# Mutating a helical minibinder against an Alteromonadaceae competence protein

Target, a competence protein from Alteromonadaceae (possibly one domain of it): MKKLISGLLVLSALAIQTPAVHAQPADSENTQANEGRSQQQRIDLNSATVEQLVTLPGVGQSKAKAIIKYREEVGPFLEVAQLTQVKGIGEKMLNKIEGYVQVR

Starting binder, 72 residues: SAEEEKEALEERFEYAYYFAKDREGRRRVLRRELRRQAKLVKKYPKERRRLLRAFNRTARRLMEEAKREEAQ

A model of the two together, with the target as the first chain:
Amino acid sequence: MKKLISGLLVLSALAIQTPAVHAQPADSENTQANEGRSQQQRIDLNSATVEQLVTLPGVGQSKAKAIIKYREEVGPFLEVAQLTQVKGIGEKMLNKIEGYVQVR
Amino acid sequence: SAEEEKEALEERFEYAYYFAKDREGRRRVLRRELRRQAKLVKKYPKERRRLLRAFNRTARRLMEEAKREEAQ
Repeated sequence: MKKLISGLLVLSALAIQTPAVHAQPADSENTQANEGRSQQQRIDLNSATVEQLVTLPGVGQSKAKAIIKYREEVGPFLEVAQLTQVKGIGEKMLNKIEGYVQVR
Repeated sequence: SAEEEKEALEERFEYAYYFAKDREGRRRVLRRELRRQAKLVKKYPKERRRLLRAFNRTARRLMEEAKREEAQ
């Protein structure tokens, strides 16, 4: 309901605001996508293998298998914080590894 | 019973998640509810898989709703 009203109003405002003025930061986006991101690859929790997971600080084979077991039994990870539902992984460990993982 | 406690947590979770002001607030709500779910599962260990699956379904739905709201 309120989405329909917002949609109509947004469309009107969008036509005024978005045009070319904000085109791309065209010349400023040259190679950044290939540079910064390509050197930092975070492990996808929903597709990671045991070998990938054991590279995480504090994660050995037991915890890596528990992560995989969790996604098989419960369902795909929806958020990195769900790691605390995995046996053996608490908030302290989550804080150490959350920068190395992601959920796609 | 486990079912009654699950439903109470879900209602609390849904309200808090909807009321959160931004993405970081929703993340904090989710983290808090994960701790509550851990306690619930500890109280009813024979129900662990069922309880966690139910929570995952609810969380998925709420996250999908939040994504739709952000896209508008």

The site centered on the target's helical residues V74, A81, Q82 and Q85 and the loop residue L78, with E73, E79, K87, E91 and E98 around them. Binder helix 2 lay against target E79, A81, Q82, Q85 and E91, while helix 3 covered target V74 and L78 and reached Q85 and K87.

All structures and binding effects described here were computed, and none was measured. Each candidate was built from and compared with the reference, the best design up to that point.

## 1. Q37M and A59R

The candidate with Q37M and A59R ranked far lower than the starting design. Binder Q37 on helix 2 had only grazed target Q85, and A59 on helix 3 had grazed target L78. No reliable pose emerged for the mutant. Arginine may have been too bulky at position 59, but the two effects could not be separated.

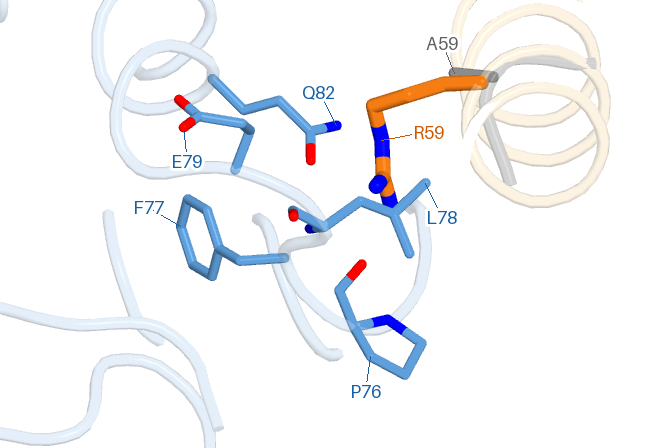
A59R laid onto the earlier pose near target L78, E79 and Q82, with the old side chain gray, the new one orange and target residues blue. In every panel, a dashed line is a polar contact in that particular model; the discussion ignores those that don't recur across predictions.

## 2. R35Q, A38P and R53L

Together, R35Q, A38P and R53L made the binder much less likely to bind, by the model, and left its placement uncertain. Binder R35 had formed a salt bridge with target E91, and R53 had hydrogen-bonded to the backbone of target E73 while resting on V74. Neither replacement could supply the same chemistry. Proline at position 38, near target Q85, may also have disrupted helix 2.

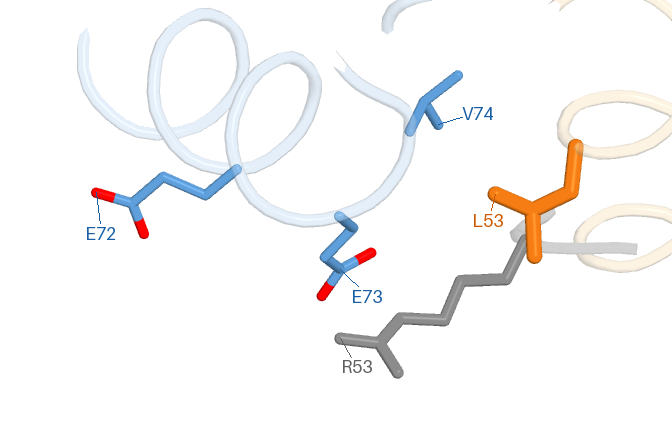
R53L beside target E72, E73 and V74.

## 3. Y18D, R31L and R48E

Y18D, R31L and R48E lowered the ranking. Binder position 18 made no lasting target contact in either form. L31 still lay against target A81 but lacked the arginine's hydrogen bond to N95. Binder R48 had bonded to the backbone of target Q85 and leaned on K87 despite their shared positive charge. Glutamate might have seemed a better partner for that lysine, yet E48 made no stable contact. The pose shifted, and binder L34 and N56 lost their hydrogen bonds to the target.

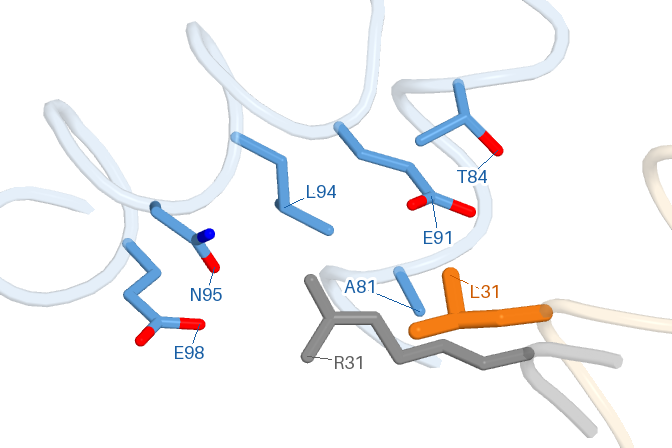
R31L near target A81, N95 and E98.

## 4. R27P, R48Y and E69W

A steep drop in rank followed R27P, R48Y and E69W, with no dependable pose. Proline removed the charge behind binder R27's salt bridge to target E98 and probably strained helix 2. Tyrosine replaced the arginine that had reached the backbone of target Q85. Binder E69 had been outside the interface.

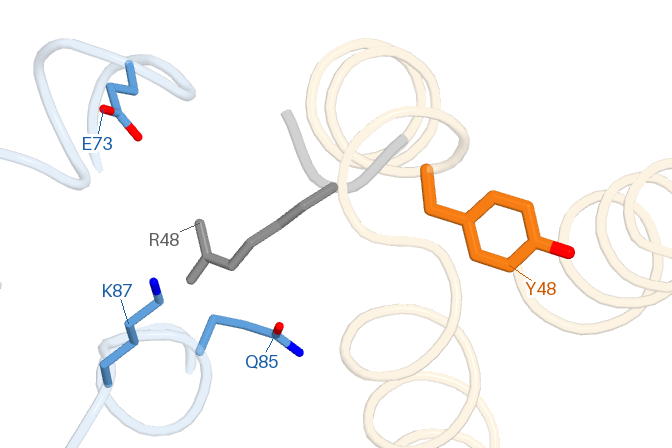
R48Y laid onto the earlier pose near target E73, Q85 and K87.

## 5. N56T

N56T alone ranked higher and became the reference. Binder N56, on helix 3, had packed against target V74 and L78 and hydrogen-bonded to Q82 and the backbone of P76. Threonine kept the packing without those bonds, while binder Q37 settled against target Q85 and L52 reached Y70. The closer fit nearby may have outweighed the lost polar contacts.

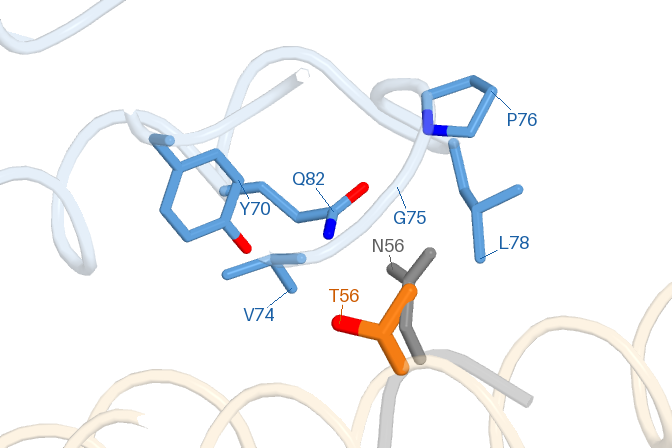
N56T among target V74, P76, L78 and Q82.

## 6. R35K and A59E

With R35K and A59E, the candidate ranked far below the new reference. Binder R35 had rested on target E91, which the shorter lysine scarcely reached. E59 gained a hydrogen bond to target Q82, and binder Q37 exchanged packing on target Q85 for a hydrogen bond, but binder R60 came off target L78. The added bonds apparently did not make up for the lost packing.

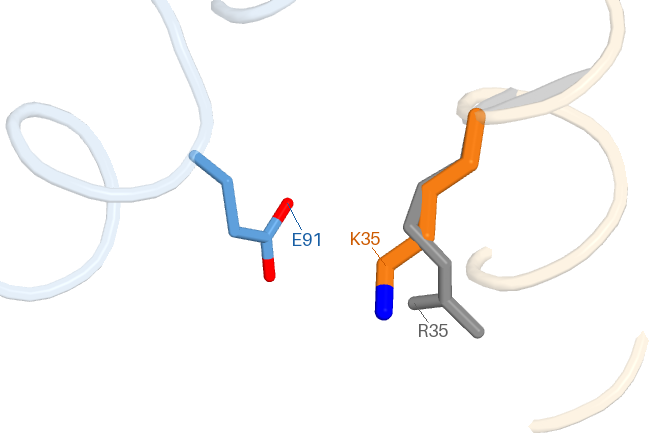
R35K beside target E91, with the old binder laid onto the new pose.

## 7. L34A, R35E and A59D

The model judged the combination of L34A, R35E and A59D far less likely to bind and could not place it with confidence. Binder L34 had sat centrally against target A81, Q82 and Q85, a surface too broad for alanine to cover. E35 would have faced the like-charged target E91, and D59 would have brought a charge near the nonpolar target L78. Any of these could have contributed.

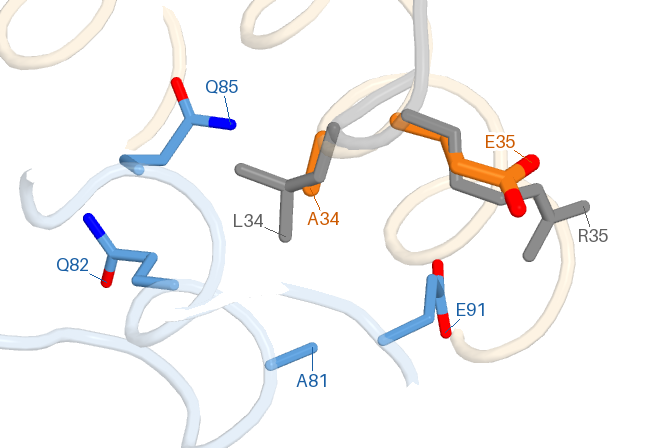
L34A and R35E laid onto the earlier pose near target A81, Q82, Q85 and E91.

## 8. R27A and M63L

The pair R27A and M63L ranked much lower and gave no trustworthy pose. In this reference, binder R27 only brushed target E79, while M63 packed against target L78. Losing a marginal contact and exchanging one hydrophobic residue for another did not readily explain so large a fall.

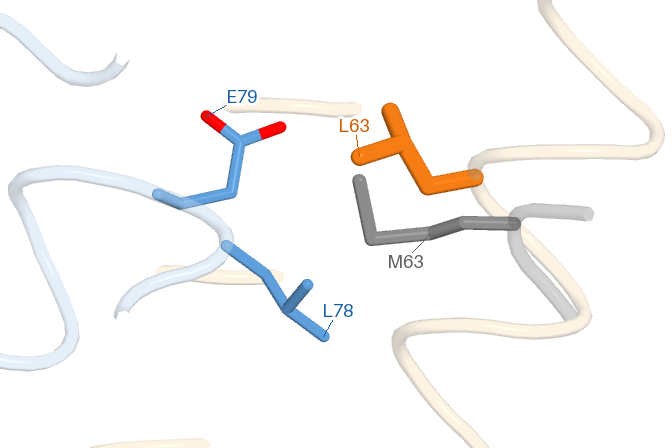
M63L beside target L78 and E79.

## 9. L34K and L52F

L34K with L52F also fell far down the ranking, without a settled pose. Lysine introduced a charge where binder L34 had covered target A81, Q82 and Q85. Phenylalanine introduced a rigid ring where binder L52 had fitted among target Y70, V74 and Q85. Both central leucines changed at once, so neither mutation could be singled out.

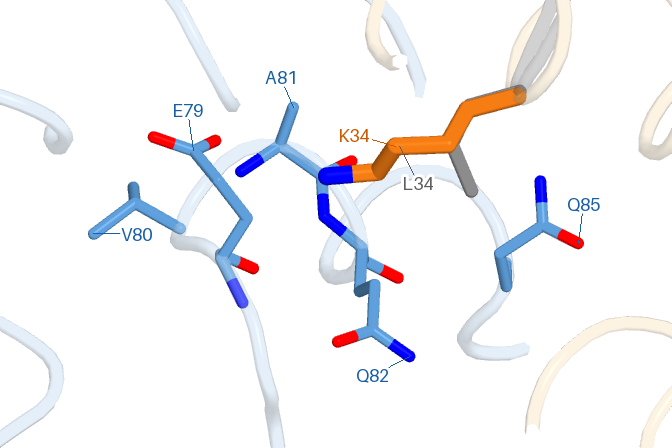
L34K laid onto the earlier pose near target A81, Q82 and Q85.

## 10. R31S

By itself, R31S left the binder much less likely to bind, by the model. In the reference, binder R31 lay along target A81 and formed a salt bridge with E98. The serine mutant had no reliable pose, suggesting that this position needed arginine's reach, its charge, or both.

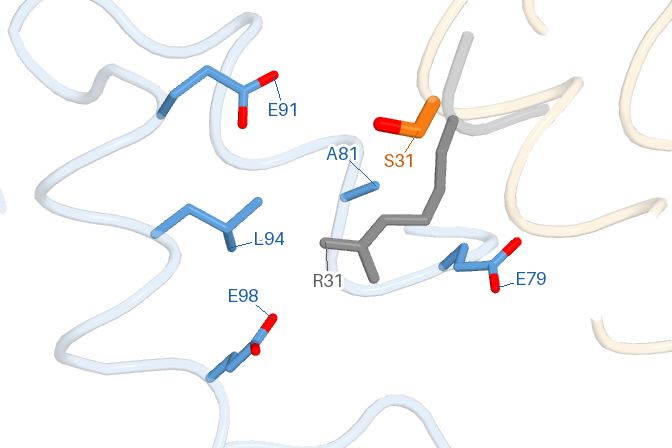
R31S near target A81, L94 and E98.

## 11. R31L and A38S

R31L paired with A38S ranked lower. L31 could not form the salt bridge to target E98 and only skimmed A81, while binder position 38 stayed in faint contact with target T84 and Q85. Binder R53 gained packing on target E73, but L34, R35 and Q37 all lost contacts along helix 2. Leucine thus seemed an incomplete substitute for R31, although it was never tested alone.

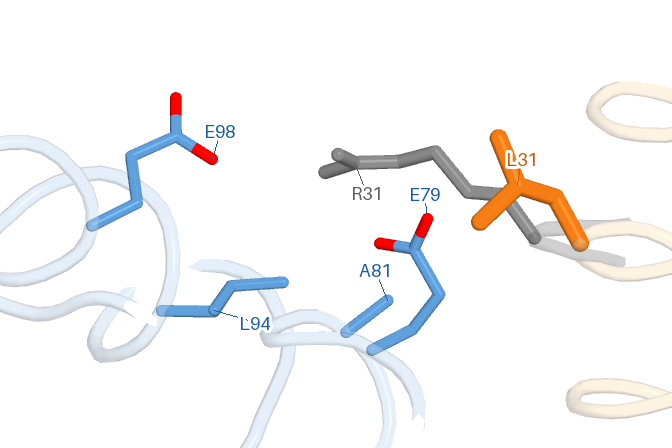
R31L near target E79, A81 and E98.

## 12. L30Y and L34Q

The candidate carrying L30Y and L34Q ranked far lower, and its pose was unresolved. Binder L30 had packed against target E79, next to L34 on target A81, Q82 and Q85. Both mutations added polar groups to this face of helix 2, which may have been costly to bury.

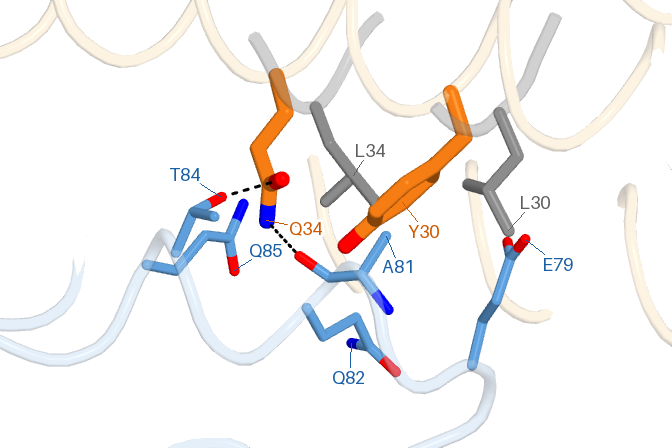
L34Q and L30Y near target E79, A81, Q82 and Q85.

## 13. L52M

The single mutation L52M made binding far less likely, by the model, and no convincing pose remained. Methionine preserved the hydrophobic character of binder L52 but not its branching. Together with the earlier phenylalanine candidate, this suggested that the space among target Y70, V74 and Q85 favored leucine's particular shape.

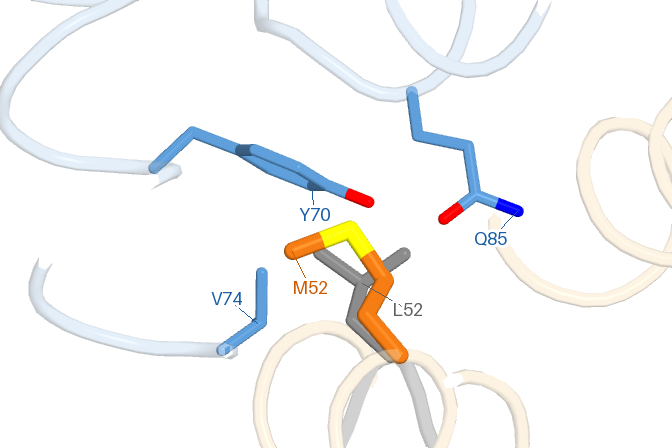
L52M among target Y70, V74 and Q85.

## 14. L30F and R49I

L30F and R49I raised the ranking, and both were carried into the new reference. F30 extended the leucine's contact with target E79 to Q82. On helix 3, I49 packed against target E73, which the arginine had hardly reached. Binder T56 gained a hydrogen bond to target Q82, although Q37 lost its packing on target Q85 and R48 came close to the like-charged target K87. Broader nonpolar coverage of the target's polar side chains plausibly helped, but neither mutation was isolated.

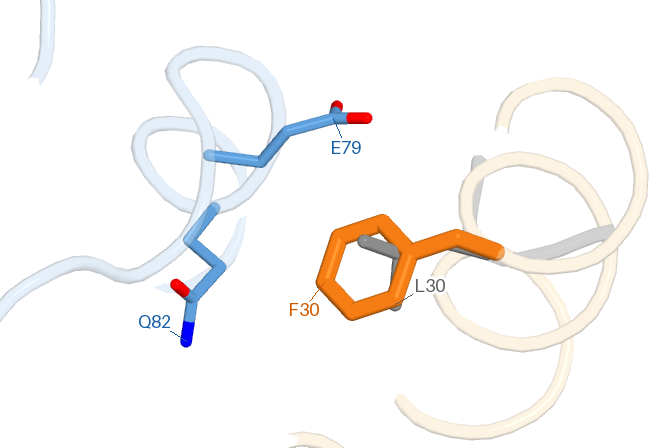
L30F beside target E79 and Q82.

## 15. F30I, L34Y and Q37F

F30I, L34Y and Q37F ranked well below that reference, a large loss. I30 gave up the ring's packing and only grazed target L78 and E79, while F37 lost even the faint contact with target Q85. Y34 kept the leucine's packing partners and added hydrogen bonds to target T84, Q85 and the backbone of A81. However, the pose shifted, taking binder R31 off target A81 and R48 off target K87. The larger residue at 34 may have displaced its neighbors.

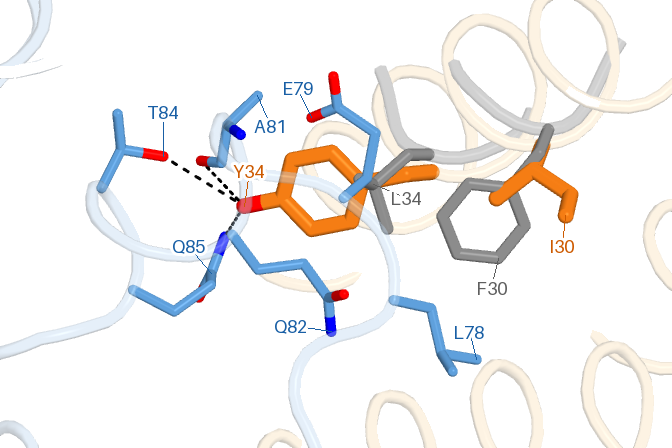
L34Y and F30I near target E79, A81, Q82, T84 and Q85, with the old binder laid onto the new pose.

## 16. A2V, T56Q and M63I

With A2V, T56Q and M63I, the binder was more likely to bind, by the model, and this candidate became the reference. Binder position 2 stayed clear of the target, and I63 packed against target L78 as methionine had. Q56 kept threonine's contacts with target L78 and Q82, added packing on V74 and G75, and hydrogen-bonded to the backbone of P76. The starting asparagine had made similar bonds, so glutamine's extra length may have allowed them with a better fit. Position 56 changed its contacts most, but the gain belonged to the three mutations together.

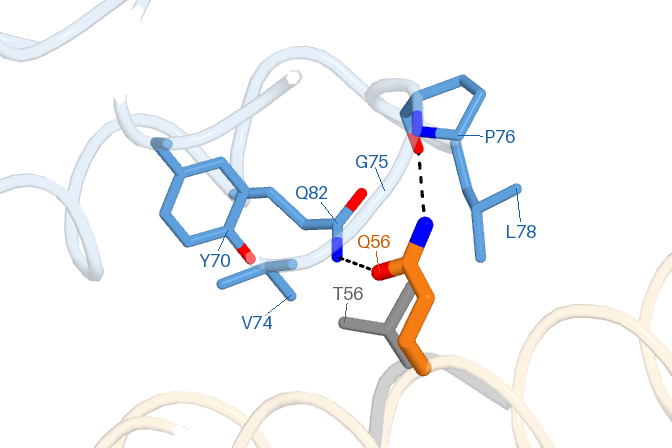
T56Q among target V74, G75, P76, L78 and Q82, with the old binder laid onto the new pose.

## 17. K6M

K6M ranked about level with the reference and was not kept. Binder position 6, on helix 1, had no lasting target contact as either residue. The pose shifted, and binder L34, R53 and R60 lost contacts with target Q85, V74 and L78, respectively. The contacts did not explain why the ranking held.

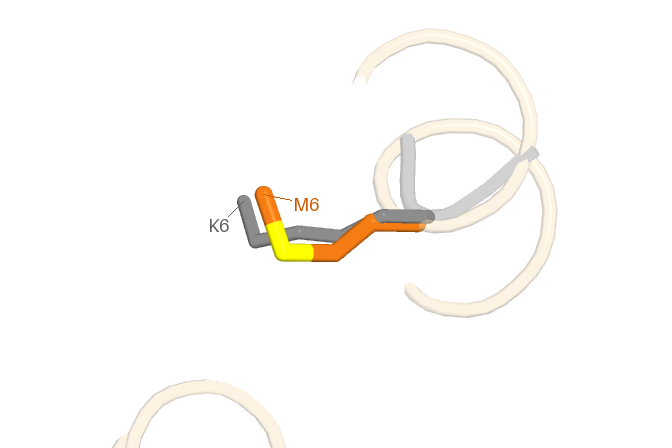
K6M, with the old binder laid onto the new pose and no target residue close enough to be drawn.

## The final design

Candidate 16 was the best overall. It carried A2V, L30F, R49I, N56Q and M63I relative to the start, ranked far higher than the starting design, and had a confidently predicted interface.

Final sequence: SVEEEKEALEERFEYAYYFAKDREGRRRVFRRELRRQAKLVKKYPKERIRLLRAFQRTARRLIEEAKREEAQ

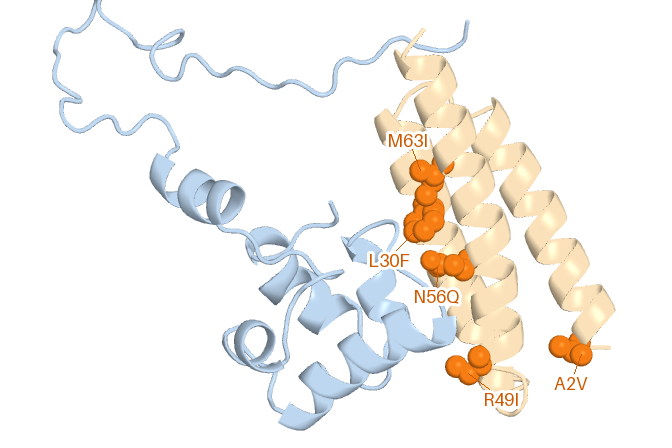
The final complex, with the target pale blue, the binder pale orange and the side chains that differ from the start as orange spheres.

## What the target wanted from a binder

On binder helix 2, the predictions favored phenylalanine at 30 over target E79 and Q82, and leucine at 34 against target A81, Q82 and Q85. They favored long, positive arginines at 31 and 35, reaching target E98 and E91. On helix 3, they favored leucine at 52 against target V74 and Q85, and glutamine at 56, combining packing with hydrogen bonds to target P76 and Q82. In the best design, binder I49 covered target E73, R60 and I63 covered target L78, and R48 and R53 bonded to the target's backbone.

The clearest changes to avoid were shortening binder R31 to serine and reshaping L52 to methionine, since each caused a large predicted loss alone. With evidence only from combined mutations, the predictions also disfavored replacing L34, R35 or R48, putting a charge at 59, and inserting proline into helix 2. Extra hydrogen bonds did not reliably raise the ranking when packing was lost around them.